The target is a YdhG-like domain-containing protein.

Target sequence: MTIKTLDEHLETIPNADNRARMVDVLDWVSCKFPELEPRIAWNQPMSTHHGTYIIGFSAASKHMAMAPERATMIRFEQIMRERGTDFGKMFARQPWNKPFDYELLDTFIQHQLAEKQDISPFWRPQS

Starting minibinder sequence: PLTPAQRERWLNNPEYREMMAGMLQKFGATDVDDLTPAEMAEYDAMFDELYDLIAARIRAEYPSISDAELEGLTEEVMYRAYGEVQSR

A model of the two together, with the target as the first chain:
């Protein structure tokens, strides 16, 4: 199934509390960083800035995940270890049964925005 | 750096979504929601191994690729493949 909307993505999360958590996180991003443009790409929610990728999200049965790009994962690897974050090469995992780490999310987005602030505007609309 | 055409060839290669779907099929699953906790831990390890495999293949084809570009392309290939498997 090809997922084109946030509502379609949320329907793939069977647990209602977990769906609400995803909505809360995405709303938080929109509130804190109103300059970001939310969209669905590759069946997953993400936030962009001037057509560049800032951060993506995914959901699984026991966690959601945030993906701020590999370079940002490397930059904050020591901080994630100190915080006990479960992470791999691409994803910082946030178990549904624990509080979401909004401080880490904020750190990821601010770093991504700083690293990409000089990107020339890409005026191409998505199709 | 790689040209747009070179990047598109990697991004449009169906092999990696097929490999990732095969990881689920090992457990008789079509969705990560079907995995037991033990299977999910194994799947996570396989996911990281696939990342390393893709990165190694890109480096083998483009030995002079920068670490930043290698990591970016590998991540994009993985993210697209994961999203495609999740949408099945």
């Amino acid at each position: 199934m090809t997922i084109k909307t946030l509502d379609e993505h949320l329907e793939t999360i069977p647990n209602a509390d977990n769906r609400a958590r995803m909505v809360d996180v995405l709303d938080w991003v929109s509130c804190k960083f109103p300059e970001l443009e939310p969209r669905i790409a590759w069946n997953q929610p993400m936030s962009t800035h001037h057509g560049t990728y800032i951060i993506g999200f995914s959901a699984a049965s026991k966690h959601m995940a945030m993906a701020p790009e590999r370079a940002t994962m490397i930059r904050f690897e020591q901080i994630m270890r100190e915080r006990g974050t479960d992470f791999g090469k691409m994803f910082a995992r946030q178990p549904w049964n624990k509080p979401f780490d909004y401080e880490l999310l904020d750190t990821f987005i601010q770093h991504q925005l700083a690293e990409k602030q000089d990107i020339s505007p890409f005026w191409r609309p998505q199709s | 750096p790689l040209t747009p055409a070179q990047r598109e060839r990697w991004l449009n290669n169906p092999e990696y979504r097929e490999m990732m779907a095969g990881m689920l099929q090992k457990f008789g699953a079509t969705d990560v929601d079907d995995l037991t906790p033990a299977e999910m831990a194994e799947y996570d390890a396989m996911f990281d191994e696939l990342y390393d495999l893709i990165a190694a293949r890109i480096r083998a084809e483009y030995p002079s690729i920068s670490d930043a570009e290698l990591e970016g392309l590998t991540e994009e290939v993985m993210y697209r493949a994961y999203g495609e498997v999740q949408s099945r």

None of these binders has been made or tested; their structures and binding effects are all predictions.

## Mutant 1: positions 75 and 80

The binder takes E to D at position 75 and R to P at position 80, and predicted affinity decreases. In the starting binder's fourth helix, E75 hydrogen-bonds to the backbone of target E69 and R70, while R80 rests on target W42. The mutant cannot be placed reliably. Proline may disrupt the helix, but the two mutations are not separated. The starting sequence remains the working design.

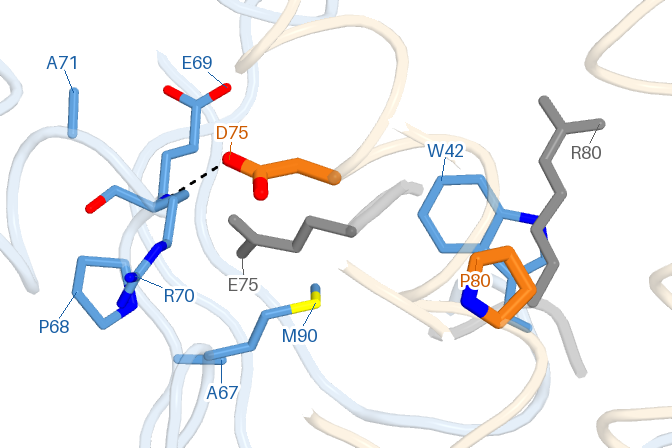
E to D at position 75 and R to P at position 80, with old side chains gray, new ones orange, and target residues including W42, E69 and R70 blue. Throughout, dashed lines are the polar contacts of just the one model drawn; the text counts only contacts that most of the models share.

## Mutant 2: position 83

With G to T at position 83, predicted affinity is essentially unchanged. Threonine lies against target W42 and Q44, which glycine only grazes, but binder Y79 loses its backbone hydrogen bond to target Q44. Gain and loss may cancel, and glycine stays.

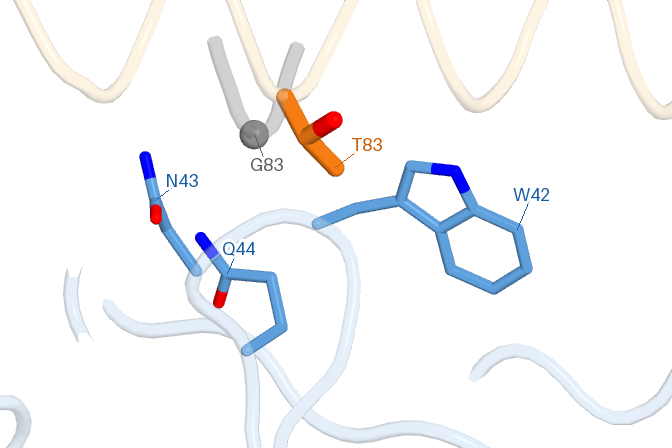
G to T at position 83, beside target W42, N43 and Q44.

## Mutant 3: positions 51 and 75

Combining Y to Q at position 51 with E to M at position 75 leaves predicted affinity about level. In the third helix, glutamine gives up most of tyrosine's contact with target K89. Methionine loses glutamate's hydrogen bonds but reaches the aromatic target residues Y53 and W123, which may compensate. Neither mutation is kept.

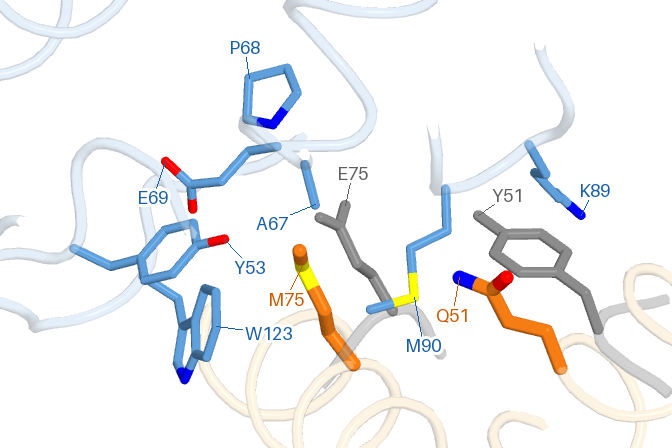
Y to Q at position 51 and E to M at position 75, with target Y53, K89 and W123.

## Mutant 4: positions 82 and 88

Y to L at position 82 and R to F at position 88 make little difference to predicted affinity. The binder shifts, and leucine retains tyrosine's contact with target F91 but not with target S58. Unlike arginine, the terminal phenylalanine engages the target, touching its F91 and bonding through the backbone to its S58. The working design stands.

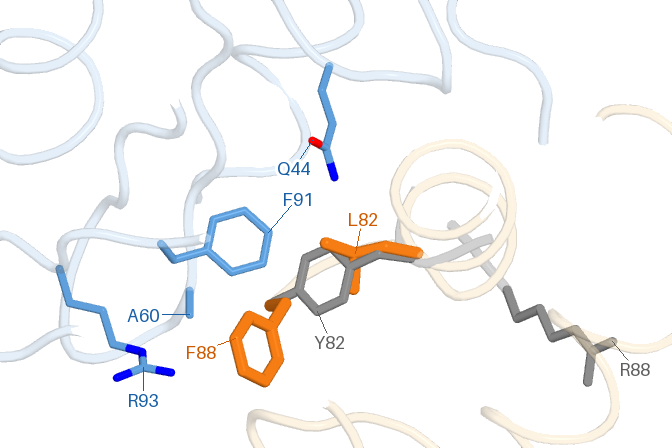
Y to L at position 82 and R to F at position 88 near target F91, with the old binder overlaid on the new pose.

## Mutant 5: position 79

After Y to V at position 79, predicted affinity decreases. This fourth-helix tyrosine sits among target W42, Q44, M46, M90 and F91 and hydrogen-bonds to the backbone of target F57. Valine gives no dependable bound structure, probably because it is too short to fill this largely hydrophobic site and has no hydroxyl. Tyrosine is retained.

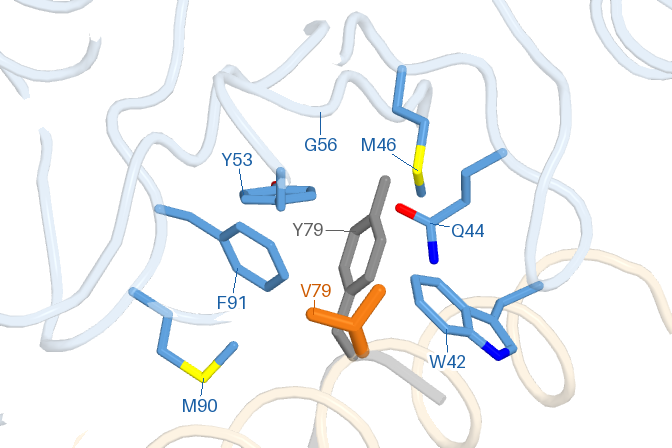
Y to V at position 79, among target W42, M46, M90 and F91.

## Mutant 6: positions 52 and 78

This mutant carries D to G at position 52 and M to R at position 78, and its predicted affinity decreases. Beforehand, binder D52 forms a salt bridge with target K89, and binder M78 meets target M90. The new placement is uncertain. A charge beside the target's methionine could be costly, as could a flexible glycine in the third helix. Both are dropped.

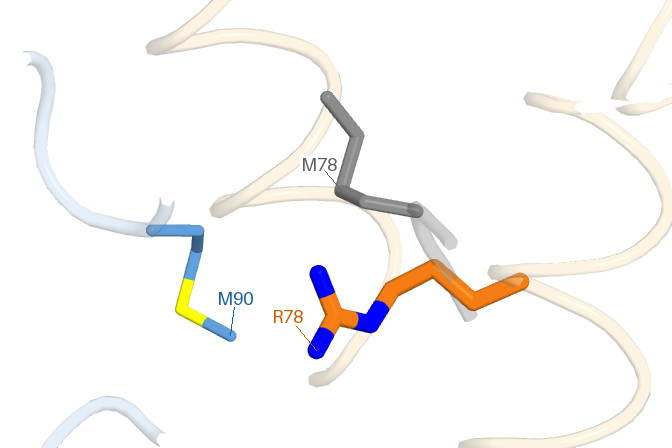
M to R at position 78, next to target M90.

## Mutant 7: position 75

E to Q at position 75 increases predicted affinity greatly. Glutamine hydrogen-bonds to the target backbone at P68 instead of E69 and R70, keeps contact with target M90 and adds target W123. Its neutral amide can donate a hydrogen bond and avoids a negative charge near target E69, a plausible explanation. Farther away, binder V32 gains a backbone hydrogen bond to target S61. This becomes the working design.

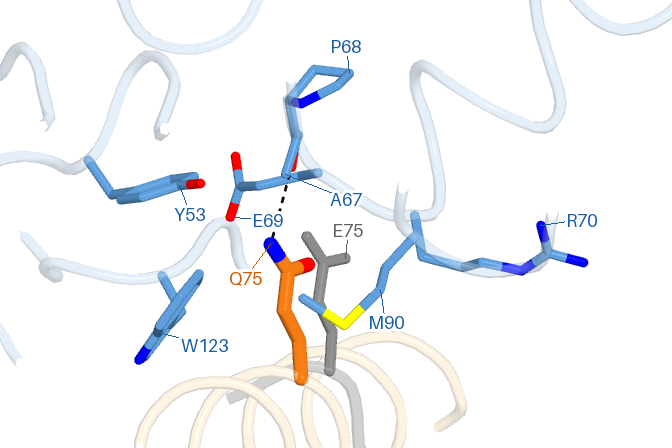
E to Q at position 75, with target P68, E69, M90 and W123.

## Mutant 8: position 83

G to S at position 83 brings a decrease in predicted affinity. Glycine's backbone bonds to target N43, whereas serine bonds to both target N43 and the backbone of target W42. Elsewhere, binder V32, P37 and M40 lose contacts with the target's A60–K62 loop, which may outweigh the local gain. Serine is not adopted.

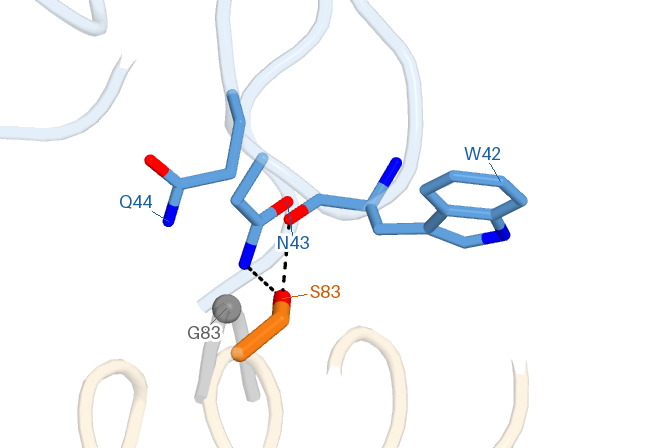
G to S at position 83, beside target W42, N43 and Q44.

## Mutant 9: positions 47 and 72

With F to W at position 47 and G to V at position 72, predicted affinity decreases sharply. Binder F47 nestles against target M90 and F91, but the larger tryptophan only brushes the latter. Valine makes fuller contact with target W123 than glycine does. Either added bulk could disturb the fit, and neither mutation is kept.

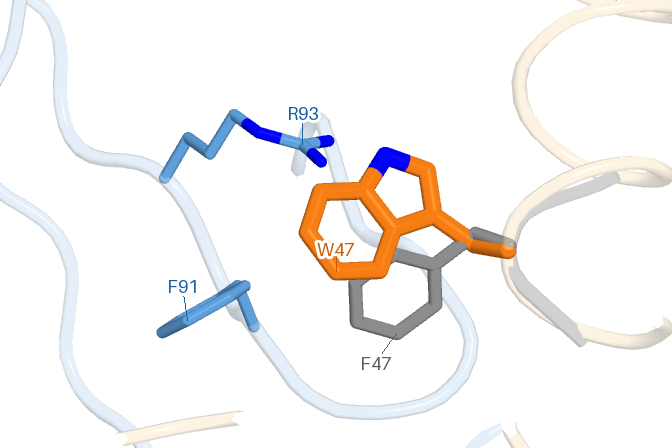
F to W at position 47 near target F91 and R93, with the old binder overlaid on the new pose.

## Mutant 10: positions 32 and 82

V to S at position 32 and Y to H at position 82 leave predicted affinity much the same. In a binder loop, serine exchanges valine's contact with target A60 for another hydrogen bond to target S61. Histidine lies on target F91, where tyrosine engages target Q44, S58 and A59 instead. These trades appear to balance, and the working design is unchanged.

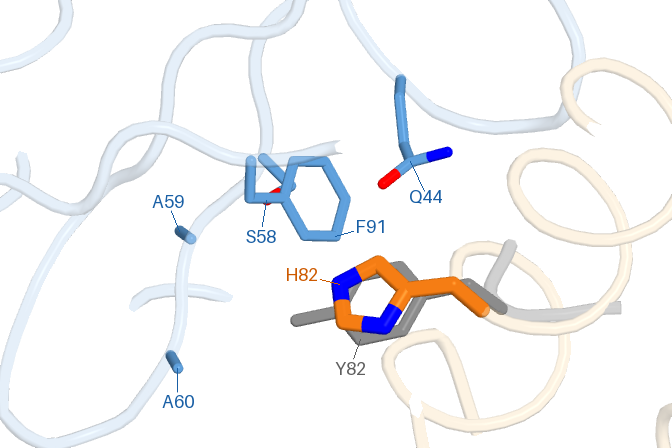
Y to H at position 82, with target Q44, S58, A59 and F91.

## Mutant 11: positions 13 and 87

Pairing N to D at position 13 with S to A at position 87 increases predicted affinity. Binder position 13 has no lasting target contact either way. Alanine loses serine's hydrogen bonds to target M1 and N43 but still touches target I3 and N43, so local contacts do not explain the gain. Alanine's preference for helices may contribute. Both mutations enter the working design.

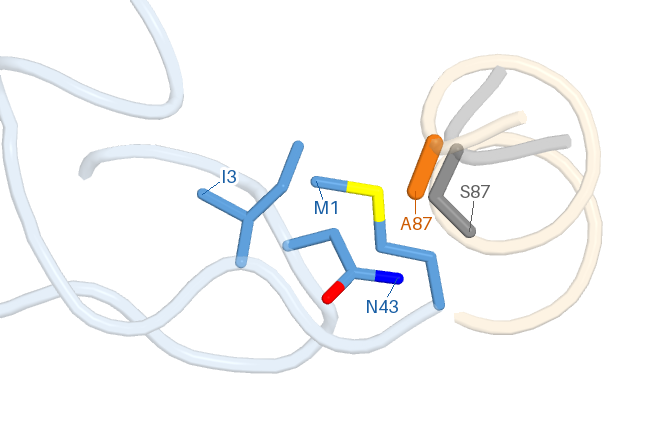
S to A at position 87, with target M1, I3 and N43.

## Mutant 12: positions 44 and 72

D to Y at position 44 and G to F at position 72 produce a large decrease in predicted affinity. Tyrosine preserves aspartate's contacts with target H63 and R93, except for the salt bridge to the arginine. Phenylalanine reaches target Y53, while binder V32 loses its hold on target A60 and S61. Lost charge pairing or crowding could be responsible. The pair is discarded.

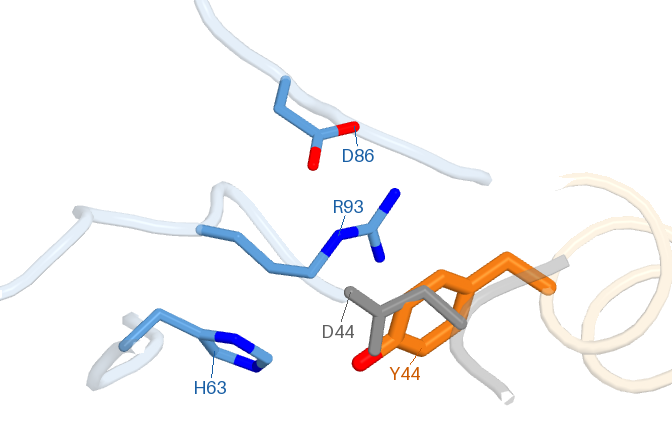
D to Y at position 44, with target H63, D86 and R93.

## Mutant 13: positions 52 and 72

With D to V at position 52 and G to A at position 72, predicted affinity increases. The salt bridge to target K89 disappears, and both new side chains only skim the target. However, the binder repositions: its L11 meets target W42, and its D31 replaces its V32 in bonding to target S61. The benefit may come from this rearrangement. Both mutations are carried forward.

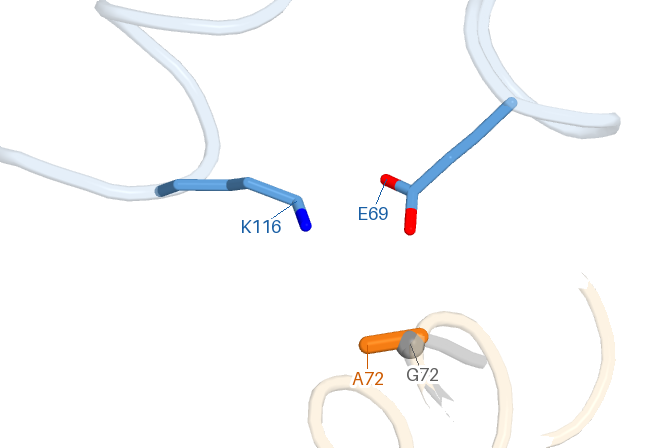
G to A at position 72 near target E69 and K116, with the old binder overlaid on the new pose.

## Mutant 14: positions 33 and 82

Following D to A at position 33 and Y to F at position 82, predicted affinity decreases steeply. Binder loop residue D33 hydrogen-bonds to target S61, K62 and H63, which a methyl side chain cannot do. The binder moves, putting alanine against target P14 and the ring at position 82 against target Q44 and S58 rather than F91. The lost polar network is a likely cause, though not isolated. Neither mutation stays.

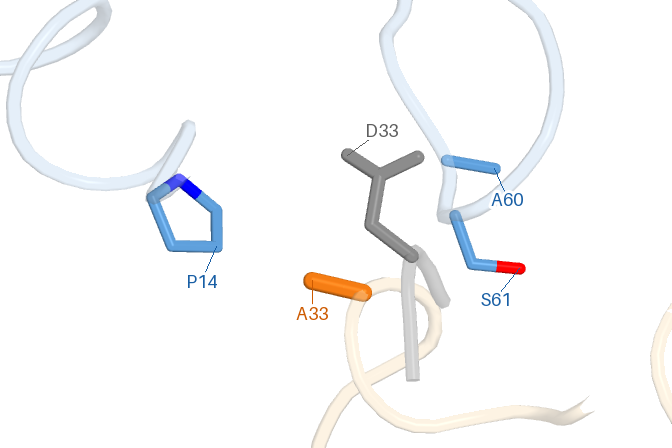
D to A at position 33 near target P14, A60 and S61, with the old binder overlaid on the new pose.

## Mutant 15: positions 33 and 80

D to Y at position 33 together with R to K at position 80 decreases predicted affinity. Lysine, like arginine, rests on target W42. Tyrosine spreads over target K62, H63, R93 and P95 and bonds to target D86, but forfeits aspartate's hydrogen bonds. Broader contact apparently does not make up for them, and the working design stands.

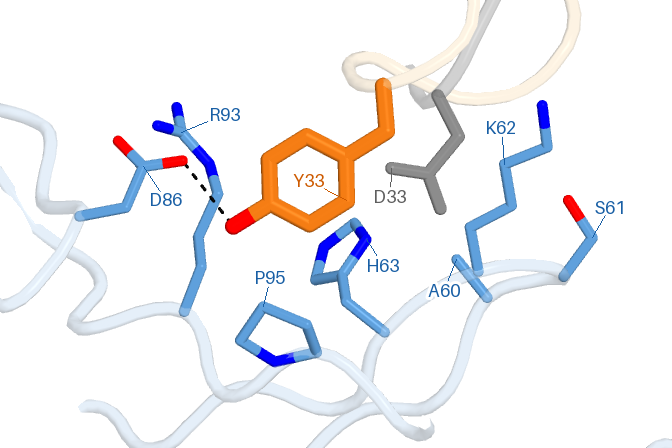
D to Y at position 33, with target S61, K62, H63 and D86.

## Mutant 16: positions 52 and 76

V to Y at position 52 and E to W at position 76 decrease predicted affinity greatly. Tyrosine hydrogen-bonds to target R70, which valine scarcely reaches. Tryptophan keeps glutamate's contacts with target W42 and Y53 and adds target T52. These added contacts do not explain the decrease, and both mutations are set aside.

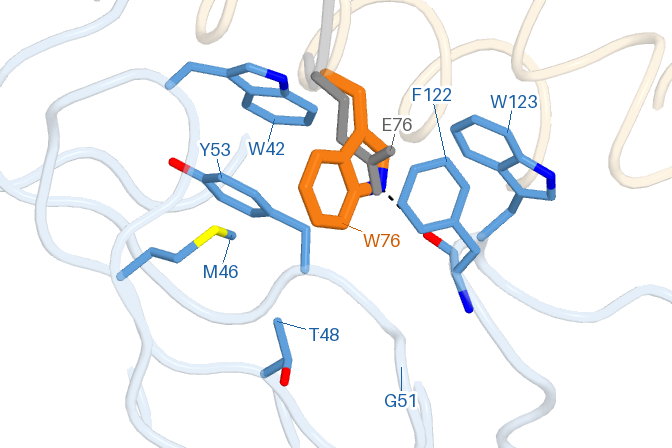
E to W at position 76, with target W42, Y53 and W123.

## The final design

Mutant 13 is the best overall, with predicted affinity far above the start. It carries N to D at position 13, D to V at position 52, G to A at position 72, E to Q at position 75 and S to A at position 87.

Final sequence: PLTPAQRERWLNDPEYREMMAGMLQKFGATDVDDLTPAEMAEYDAMFDELYVLIAARIRAEYPSISDAELEALTQEVMYRAYGEVQAR

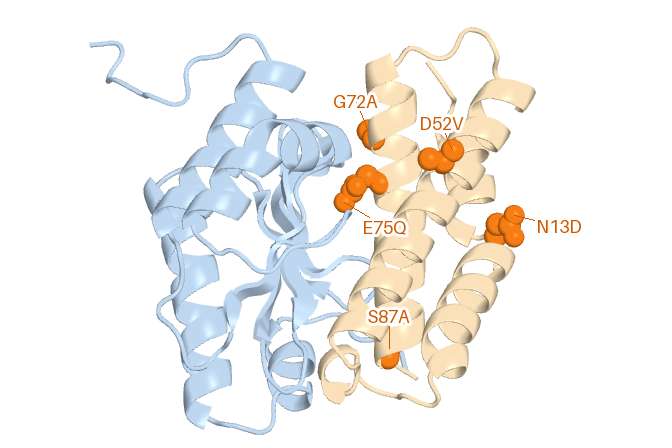
The final complex, with the target pale blue, the binder pale orange and side chains that differ from the start as orange spheres.

The predictions favor a fourth helix that sets the large aromatic Y79 among target W42, M46 and M90 and offers the neutral amide Q75 to the backbone of target P68. Single mutations support both choices. Paired mutations suggest, less firmly, keeping the binder's hydrophobic F47 and M78 against target M90, its short acidic D33 at target S61–H63, and its acidic D44 opposite target R93.

Small residues are favored at binder positions 72 and 87, and neither serine nor threonine improves on glycine at 83. The models argue against shrinking binder Y79 and, from paired mutations only, against proline at 80, arginine at 78, valine or phenylalanine at 72, tyrosine at 52 and tryptophan at 47 or 76. Extra local contact often fails to increase predicted affinity, particularly when it comes with a weaker hold on the target's A60–K62 loop.